Target, riboflavin kinase from the Parcubacteria group: MKSTYTGIVQKGIKRGQALGFPTANISLDDHAVSGIYAARVALEGKEYSAAAFVDHERKVLEAHVLDFSGDLYGKEITIELLQKIRDNKKFENDNALRAAIADDVARIRAYFQNV

Starting antibody Fv: VH: EVQLVESGGGLVQPGGSLRLSCAASGYTYSKYEMHWVRQAPGKGLEWVGMIGMYDGITRFNPNFKDRFTISADTSKNTAYLQMNSLRAEDTAVYYCATELQLVNTIAYWGQGTLVTVSS VL: DIQMTQSPSSLSASVGDRVTITCKSSQSIYYHFFKMDLLAWYQQKPGKAPKLLIYWAFVLQSGVPSRFSGSGSGTDFTLTISSLQPEDFATYYCQQGLGYPRTFGQGTKVEIK

Predicted starting complex, target first:
Amino acid sequence: MKSTYTGIVQKGIKRGQALGFPTANISLDDHAVSGIYAARVALEGKEYSAAAFVDHERKVLEAHVLDFSGDLYGKEITIELLQKIRDNKKFENDNALRAAIADDVARIRAYFQNV
Amino acid sequence: EVQLVESGGGLVQPGGSLRLSCAASGYTYSKYEMHWVRQAPGKGLEWVGMIGMYDGITRFNPNFKDRFTISADTSKNTAYLQMNSLRAEDTAVYYCATELQLVNTIAYWGQGTLVTVSS
Amino acid sequence: DIQMTQSPSSLSASVGDRVTITCKSSQSIYYHFFKMDLLAWYQQKPGKAPKLLIYWAFVLQSGVPSRFSGSGSGTDFTLTISSLQPEDFATYYCQQGLGYPRTFGQGTKVEIK
Repeated sequence: MKSTYTGIVQKGIKRGQALGFPTANISLDDHAVSGIYAARVALEGKEYSAAAFVDHERKVLEAHVLDFSGDLYGKEITIELLQKIRDNKKFENDNALRAAIADDVARIRAYFQNV
Repeated sequence: EVQLVESGGGLVQPGGSLRLSCAASGYTYSKYEMHWVRQAPGKGLEWVGMIGMYDGITRFNPNFKDRFTISADTSKNTAYLQMNSLRAEDTAVYYCATELQLVNTIAYWGQGTLVTVSS
Repeated sequence: DIQMTQSPSSLSASVGDRVTITCKSSQSIYYHFFKMDLLAWYQQKPGKAPKLLIYWAFVLQSGVPSRFSGSGSGTDFTLTISSLQPEDFATYYCQQGLGYPRTFGQGTKVEIK
């Protein structure tokens, strides 16, 4: 399985003025990749921990970059998938989806605290 | 366990300056954000600003941008709130706080330090 | 800025009562990456720092009793205490974590009747 993906950060979703969320997305044409991962983002010679999610509808690999508050738009980044946390699933209802995501985030937090 | 201890509060005259400190301990991981939140007597909570301990970048509530600055000494796991041109309405308990990673939610709070601005 | 409006400003209740507090944001606080509303609830007792009860609108923080629950989505959120206990008399705040500045509701004081 390919574990690294490089691309130019595309314009993300904005909500209101200057939300400041360190979210990046790059094009993804690898249909074999799915799920949510603990990841590493490389940008301008520095590395950051990240959560990564494959969005098949938008055909992007999206990352929430930890401990970063700068602007990622238009920059070249490399996303390395470190640990698959979960495959994509269908959920019966919104509560099941929300519970699964909360668990995913808890496991990603534990992964980086133990590294 | 994460612990946050504010210090530097006290009585100051209007127009004066004061520097608050927030010392963090119990972190095994150095990458976090330090927030300042204040509460005037009998009033609600007001977010003052934050600093990324990992990159030194700050964000401020626009109400304070010209009078307050936030800095950090990462070697001491300490953040600072420099308050200048103090006014009576700045009288408040000032809390430092950190948020849960990936959750964007303030979770760990210090005990607070009282700043009184009075003639 | 995203404004947070709580209702009621205060209420009186007895031990054992079901208590409901509402919070409304001036715009959606939904974060697409986690597919969650970034809404937190805090409890504060006089002379003490706030204590996190609930994050992401519905997730209980560790150590928080199960009588506390959160619900809602988009702009309308609710904190419920299913059976009020003596230690629950406090002021409650909602807070949004989506935008900067971070903003709190004005608070709801829960008093003994």

All structures and outcomes here were predicted by a model, and none was tested experimentally.

## Mutant 1: L:Gly97Ser

L:Gly97Ser scored far below the starting design. (H: and L: mark the antibody's heavy and light chains, each numbered sequentially; target residues have no prefix.) The CDR-L3 glycine had only grazed Phe21, yet serine left the complex without a reliable predicted pose. That faint contact explains little, though the loop may need glycine's small size or backbone freedom.

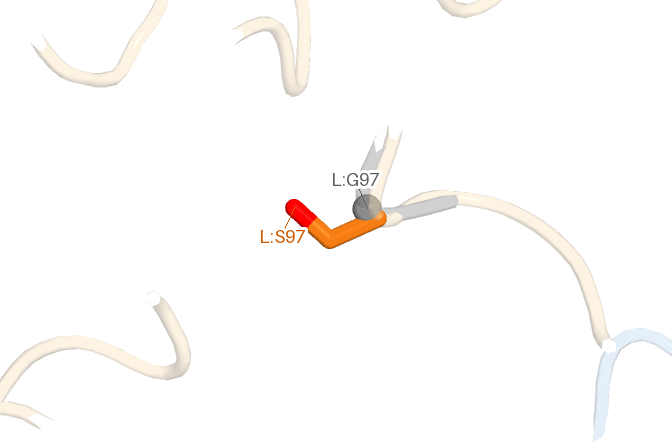
L:Gly97Ser overlaid on the earlier pose, with the old side chain gray and the new one orange; target residues, blue in close-ups, are too distant to appear. Dashes in these pictures mark polar contacts in a single prediction; some don't hold up in repeat predictions, and the text doesn't count them.

## Mutant 2: L:Phe34Asp

With L:Phe34Asp, the design fell far below the current lead, still the starting design. This CDR-L1 phenylalanine had rested on the target's helical Ile101 and Val105, and the mutant could not be docked with confidence. A charged carboxylate probably suits that nonpolar surface poorly.

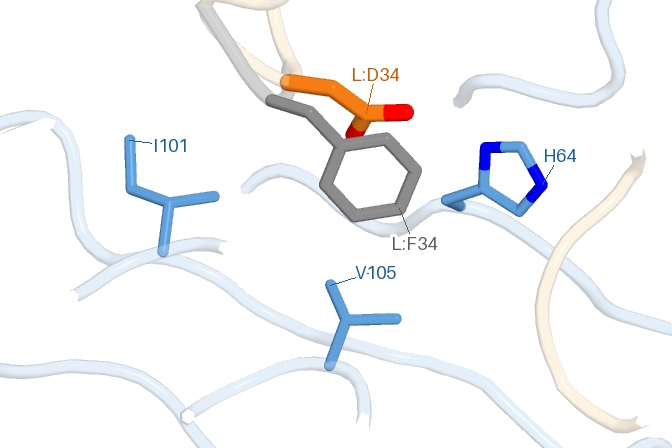
L:Phe34Asp overlaid on the earlier pose, beside target His64, Ile101 and Val105.

## Mutant 3: H:Asn104Met

H:Asn104Met scored above the current lead and replaced it. In CDR-H3, asparagine had lain against Phe21, whereas methionine packed on the strand residue His64, which its longer, flexible, nonpolar chain may cover well. H:Gln101 also gained a hydrogen bond to Asp67, while L:Tyr31 and L:Leu38 lost touch with Phe21.

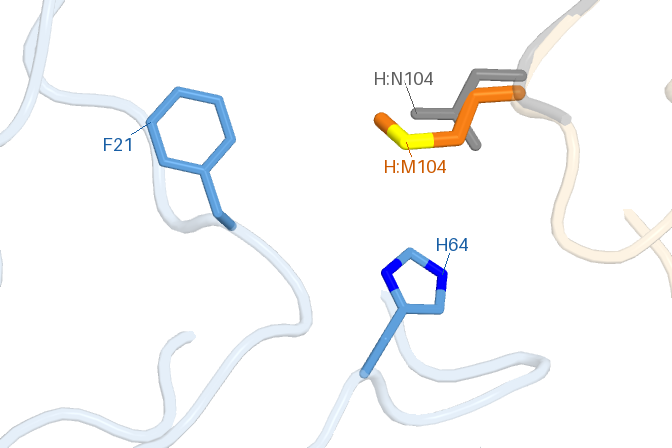
H:Asn104Met with target Phe21 and His64.

## Mutant 4: H:Tyr29Glu

The H:Tyr29Glu mutant landed far below the current lead. The CDR-H1 tyrosine had packed against and hydrogen-bonded to Gln113, and with glutamate the binding mode became uncertain. Glutamate can accept hydrogen bonds but lacks the ring, which may also have supported the loop.

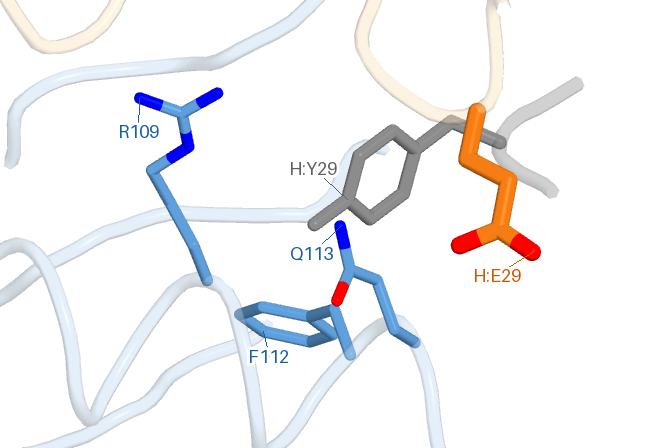
H:Tyr29Glu with target Arg109, Phe112 and Gln113.

## Mutant 5: H:Glu33Asn

H:Glu33Asn came in above the current lead and was carried forward. The CDR-H1 glutamate had scarcely reached Ser69, while asparagine settled against Asp67. Removing a negative charge near that aspartate plausibly helped, although the acidic H:Glu99 now lay close to it. H:Tyr54 shifted from Asp67 to Lys46, H:Ile57 reached Gly70, and H:Lys31 and H:Gln101 let go of Asp67.

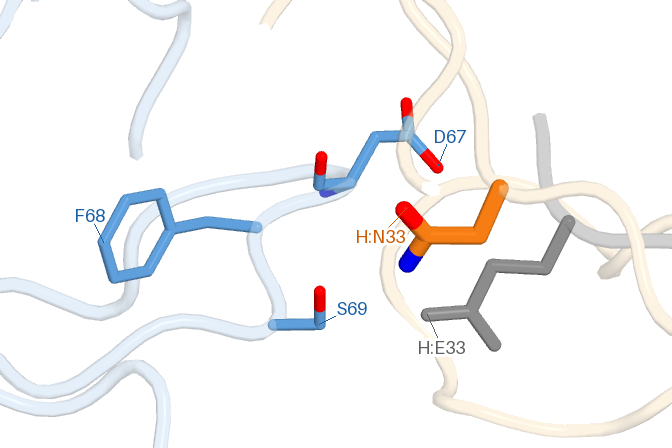
H:Glu33Asn with target Asp67, Phe68 and Ser69.

## Mutant 6: H:Tyr54Gly and L:Leu38Lys

Together, H:Tyr54Gly and L:Leu38Lys scored far below the current lead. The CDR-H2 tyrosine had packed on Lys46 and Tyr48 and hydrogen-bonded to the Glu47 backbone, whereas the CDR-L1 leucine had no lasting target contact. No dependable pose emerged, and this mutant alone could not separate the two effects.

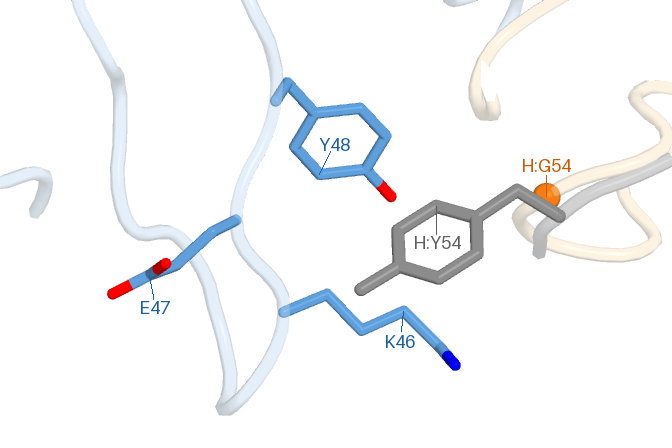
H:Tyr54Gly in the double mutant, overlaid on the earlier pose near target Lys46, Glu47 and Tyr48.

## Mutant 7: H:Tyr54Gly

On its own, H:Tyr54Gly also scored far below the current lead. Glycine merely brushed Lys46, giving up the tyrosine's Tyr48 packing and Glu47 hydrogen bond, and a new contact between L:Trp56 and Ala102 did not compensate. Losing the tyrosine was thus enough for a large drop, leaving the effect of L:Leu38Lys unknown.

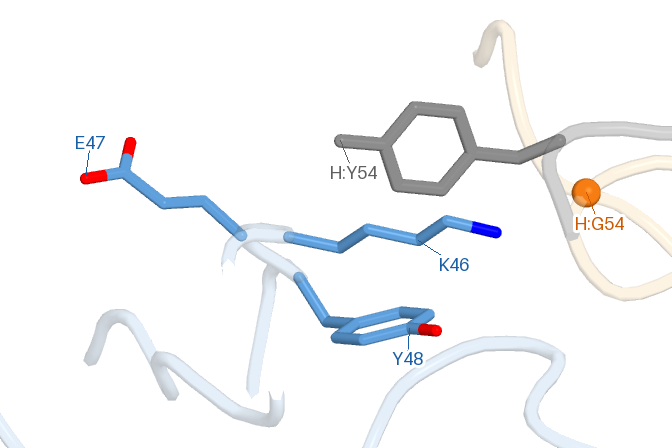
H:Tyr54Gly with target Lys46, Glu47 and Tyr48.

## Mutant 8: H:Tyr32Phe

H:Tyr32Phe put the design far below the current lead. This CDR-H1 tyrosine had made only marginal contact with Asp67, yet removing its hydroxyl left the pose in doubt. The target contacts did not account for the result.

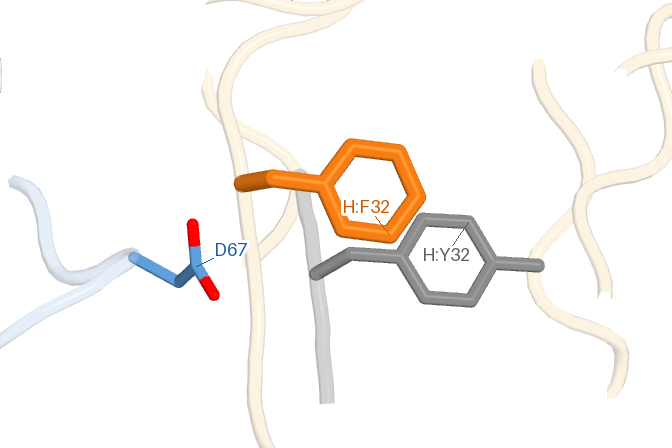
H:Tyr32Phe with target Asp67.

## Mutant 9: L:His32Tyr

L:His32Tyr scored about level with the current lead and was not kept. In CDR-L1, histidine had packed on Thr23 and hydrogen-bonded to Glu62, while tyrosine leaned on Arg15 instead. A salt bridge from L:Asp37 to Arg98 disappeared, but heavy-chain contacts formed with Phe21, Tyr48 and Ser69, so gains and losses may have balanced.

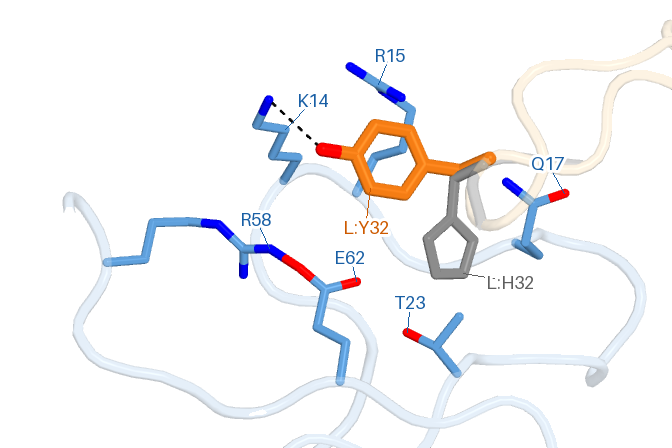
L:His32Tyr with target residues including Arg15, Thr23 and Glu62.

## Mutant 10: L:Phe33Asn

L:Phe33Asn dropped the design far below the current lead. The CDR-L1 phenylalanine had nestled against the target's strands, at Ala51 to Phe53 and Glu62 to His64. Asparagine gave no trustworthy pose, probably being too small and polar to fill that site.

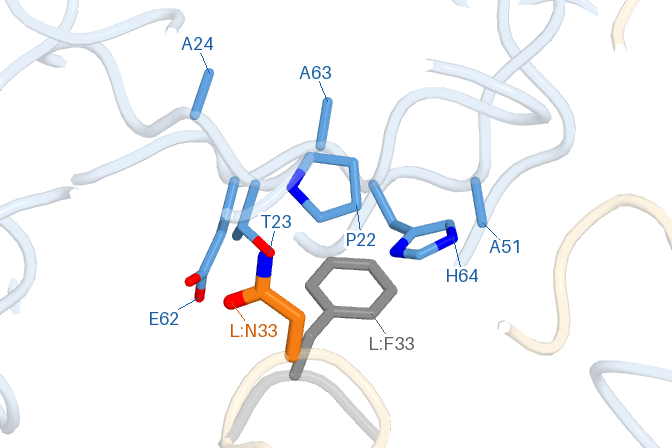
L:Phe33Asn overlaid on the earlier pose, near target Thr23, Ala51 and Glu62 to His64.

## Mutant 11: H:Asn33Leu and L:Leu98Val

Combining H:Asn33Leu with L:Leu98Val scored above the current lead, and both substitutions were kept. The new leucine retained asparagine's Asp67 contact and added Phe68, a natural partner for a nonpolar side chain. In CDR-L3, valine touched Leu19 as well as Phe21, where leucine had touched only Phe21.

H:Glu99 no longer crowded Asp67, H:Asp55 reached Tyr48, H:Arg59 hydrogen-bonded to the Gly70 backbone and L:Tyr31 regained Phe21, although the L:Asp37 salt bridge was lost. Neither substitution was tested alone, so the credit could not be divided.

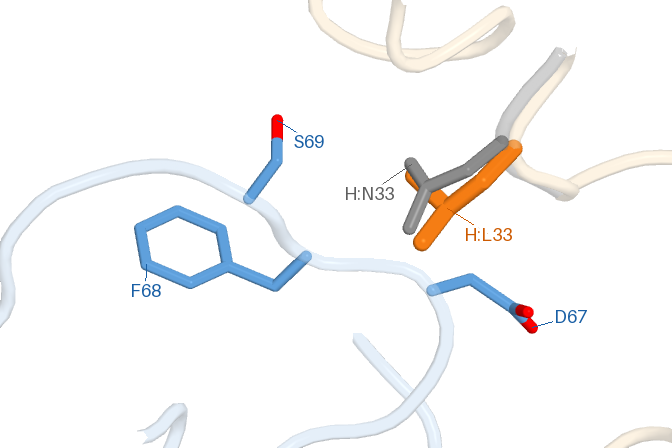
H:Asn33Leu in the double mutant, with target Asp67, Phe68 and Ser69.

## Mutant 12: L:Ser28Glu

The L:Ser28Glu mutant roughly tied with the current lead, which stayed in place. The CDR-L1 serine had no persistent target contact, and glutamate only skimmed Lys14. The opposite charges were presumably too loosely paired to matter.

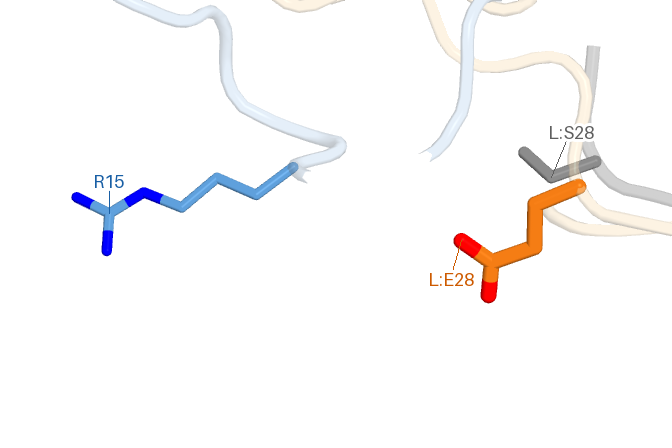
L:Ser28Glu with target Arg15.

## Mutant 13: L:Phe33Tyr

L:Phe33Tyr scored far below the current lead. Tyrosine still touched Thr23 and Glu62 and formed a hydrogen bond to Asn25, but it lost phenylalanine's packing on Ala51 to Phe53, Ala63 and His64. Taken with the asparagine result, this suggested a snug site that wants a ring but cannot accommodate an added hydroxyl.

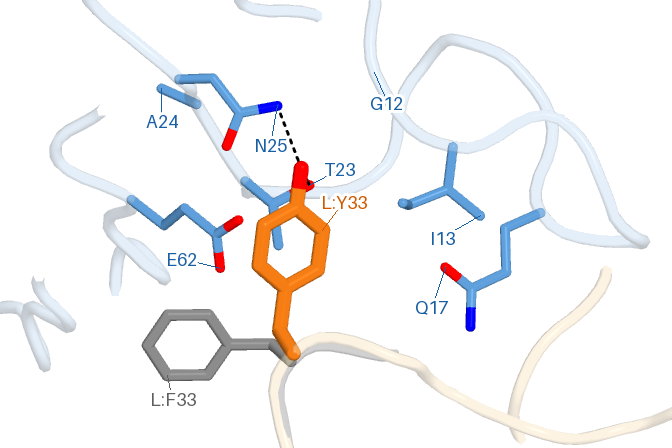
L:Phe33Tyr with target residues including Thr23, Asn25 and Glu62.

## Mutant 14: H:Tyr54Trp

H:Tyr54Trp finished below the current lead. Tryptophan kept Tyr48 but traded Lys46 and the Glu47 backbone hydrogen bond for Asp67 and Phe68. Meanwhile H:Leu33 lost Phe68, H:Asp55 lost Tyr48 and H:Ile57 lost Gly70. The larger ring apparently preserved some of the packing that glycine lacked, while displacing its neighbors.

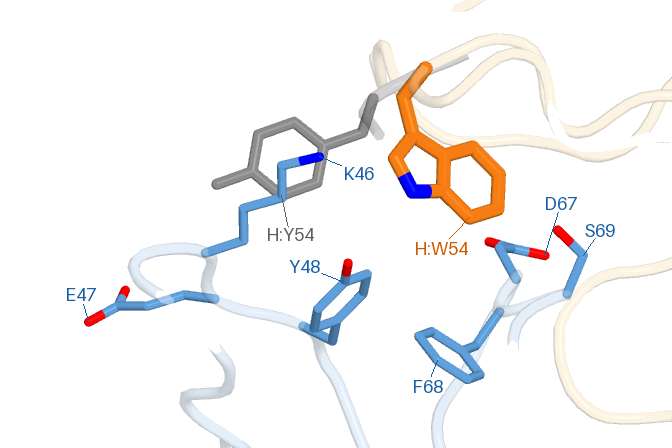
H:Tyr54Trp with target Lys46 to Tyr48 and Asp67 to Ser69.

## Mutant 15: L:Tyr30Gly and L:Phe33Asn

The pair L:Tyr30Gly and L:Phe33Asn scored far below the current lead. The CDR-L1 tyrosine had been at the fringe of Phe21, while the phenylalanine had filled its site on the strands, and the mutant could not be placed reliably. L:Phe33Asn alone had caused a large drop in an earlier lead, so it could explain this one without any contribution from the glycine.

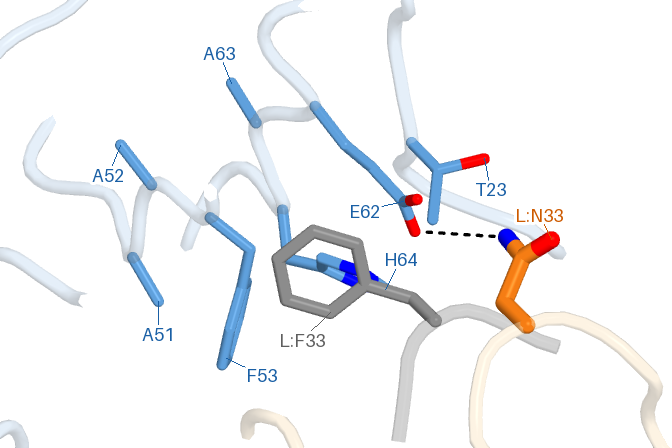
L:Phe33Asn in the double mutant, with target Thr23, Ala51 to Phe53 and Glu62 to His64.

## Mutant 16: L:Tyr30Gln

With L:Tyr30Gln alone, the design scored below the current lead. Glutamine did not sustain even the tyrosine's light touch on Phe21. In the heavy chain, H:Tyr54 gained Asp67 and Phe68 as H:Leu33 lost them, H:Lys31 lost its hydrogen bond to the Glu47 backbone, and H:Asp55 gained one to the Ser69 backbone. The tyrosine may have helped set the overall pose, though the local contacts did not show how.

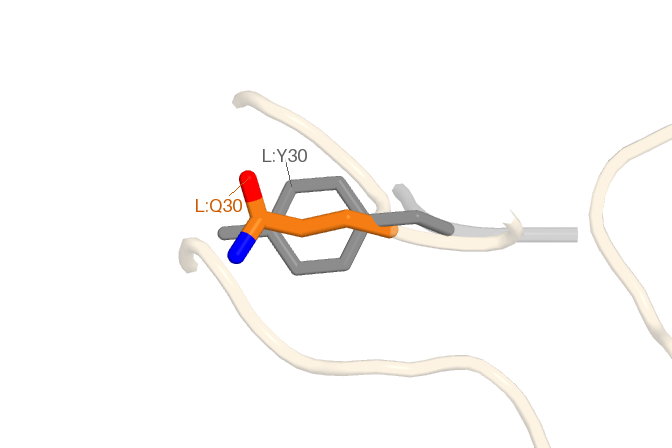
L:Tyr30Gln, with no target residue near enough to be drawn.

## Final design

Mutant 11 was the best overall, carrying H:Glu33Leu (by way of asparagine), H:Asn104Met and L:Leu98Val. It scored far above the starting design and had a confidently predicted interface.

Final sequence: VH: EVQLVESGGGLVQPGGSLRLSCAASGYTYSKYLMHWVRQAPGKGLEWVGMIGMYDGITRFNPNFKDRFTISADTSKNTAYLQMNSLRAEDTAVYYCATELQLVMTIAYWGQGTLVTVSS VL: DIQMTQSPSSLSASVGDRVTITCKSSQSIYYHFFKMDLLAWYQQKPGKAPKLLIYWAFVLQSGVPSRFSGSGSGTDFTLTISSLQPEDFATYYCQQGVGYPRTFGQGTKVEIK

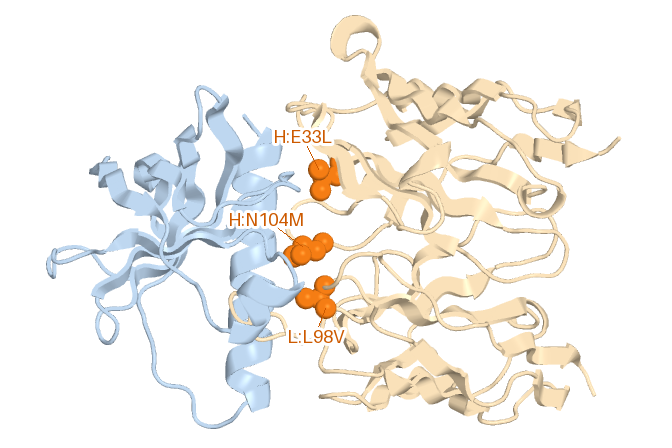
The final complex, with the target pale blue, the antibody pale orange and the side chains that differ from the start as orange spheres.

## What this target wants from a binder

The predictions favored nonpolar packing on the target's strands and helical face. In CDR-L1, that meant phenylalanine at L:33 against Ala51 to Phe53 and Glu62 to His64, and another at L:34 against Ile101 and Val105. Methionine was preferred to asparagine at H:104, beside Pro22 and His64. H:Leu102 also packed on Leu66, Val105, Ile108 and Arg109, though it was never varied.

Near Lys46 to Tyr48, the preferred residue at H:54 was tyrosine, which combined packing with a backbone hydrogen bond. Beside Asp67 and Phe68, the predictions favored an uncharged side chain at H:33, with the best design pairing leucine there with L:Val98 against Leu19 and Phe21.

They disfavored polar groups at L:33, acidic side chains at L:34, H:29 and H:33, and glycine or tryptophan at H:54. L:28 and L:32 each tolerated the substitution tried, but L:Gly97, H:Tyr32 and L:Tyr30 were best left alone despite their slight contact with the target.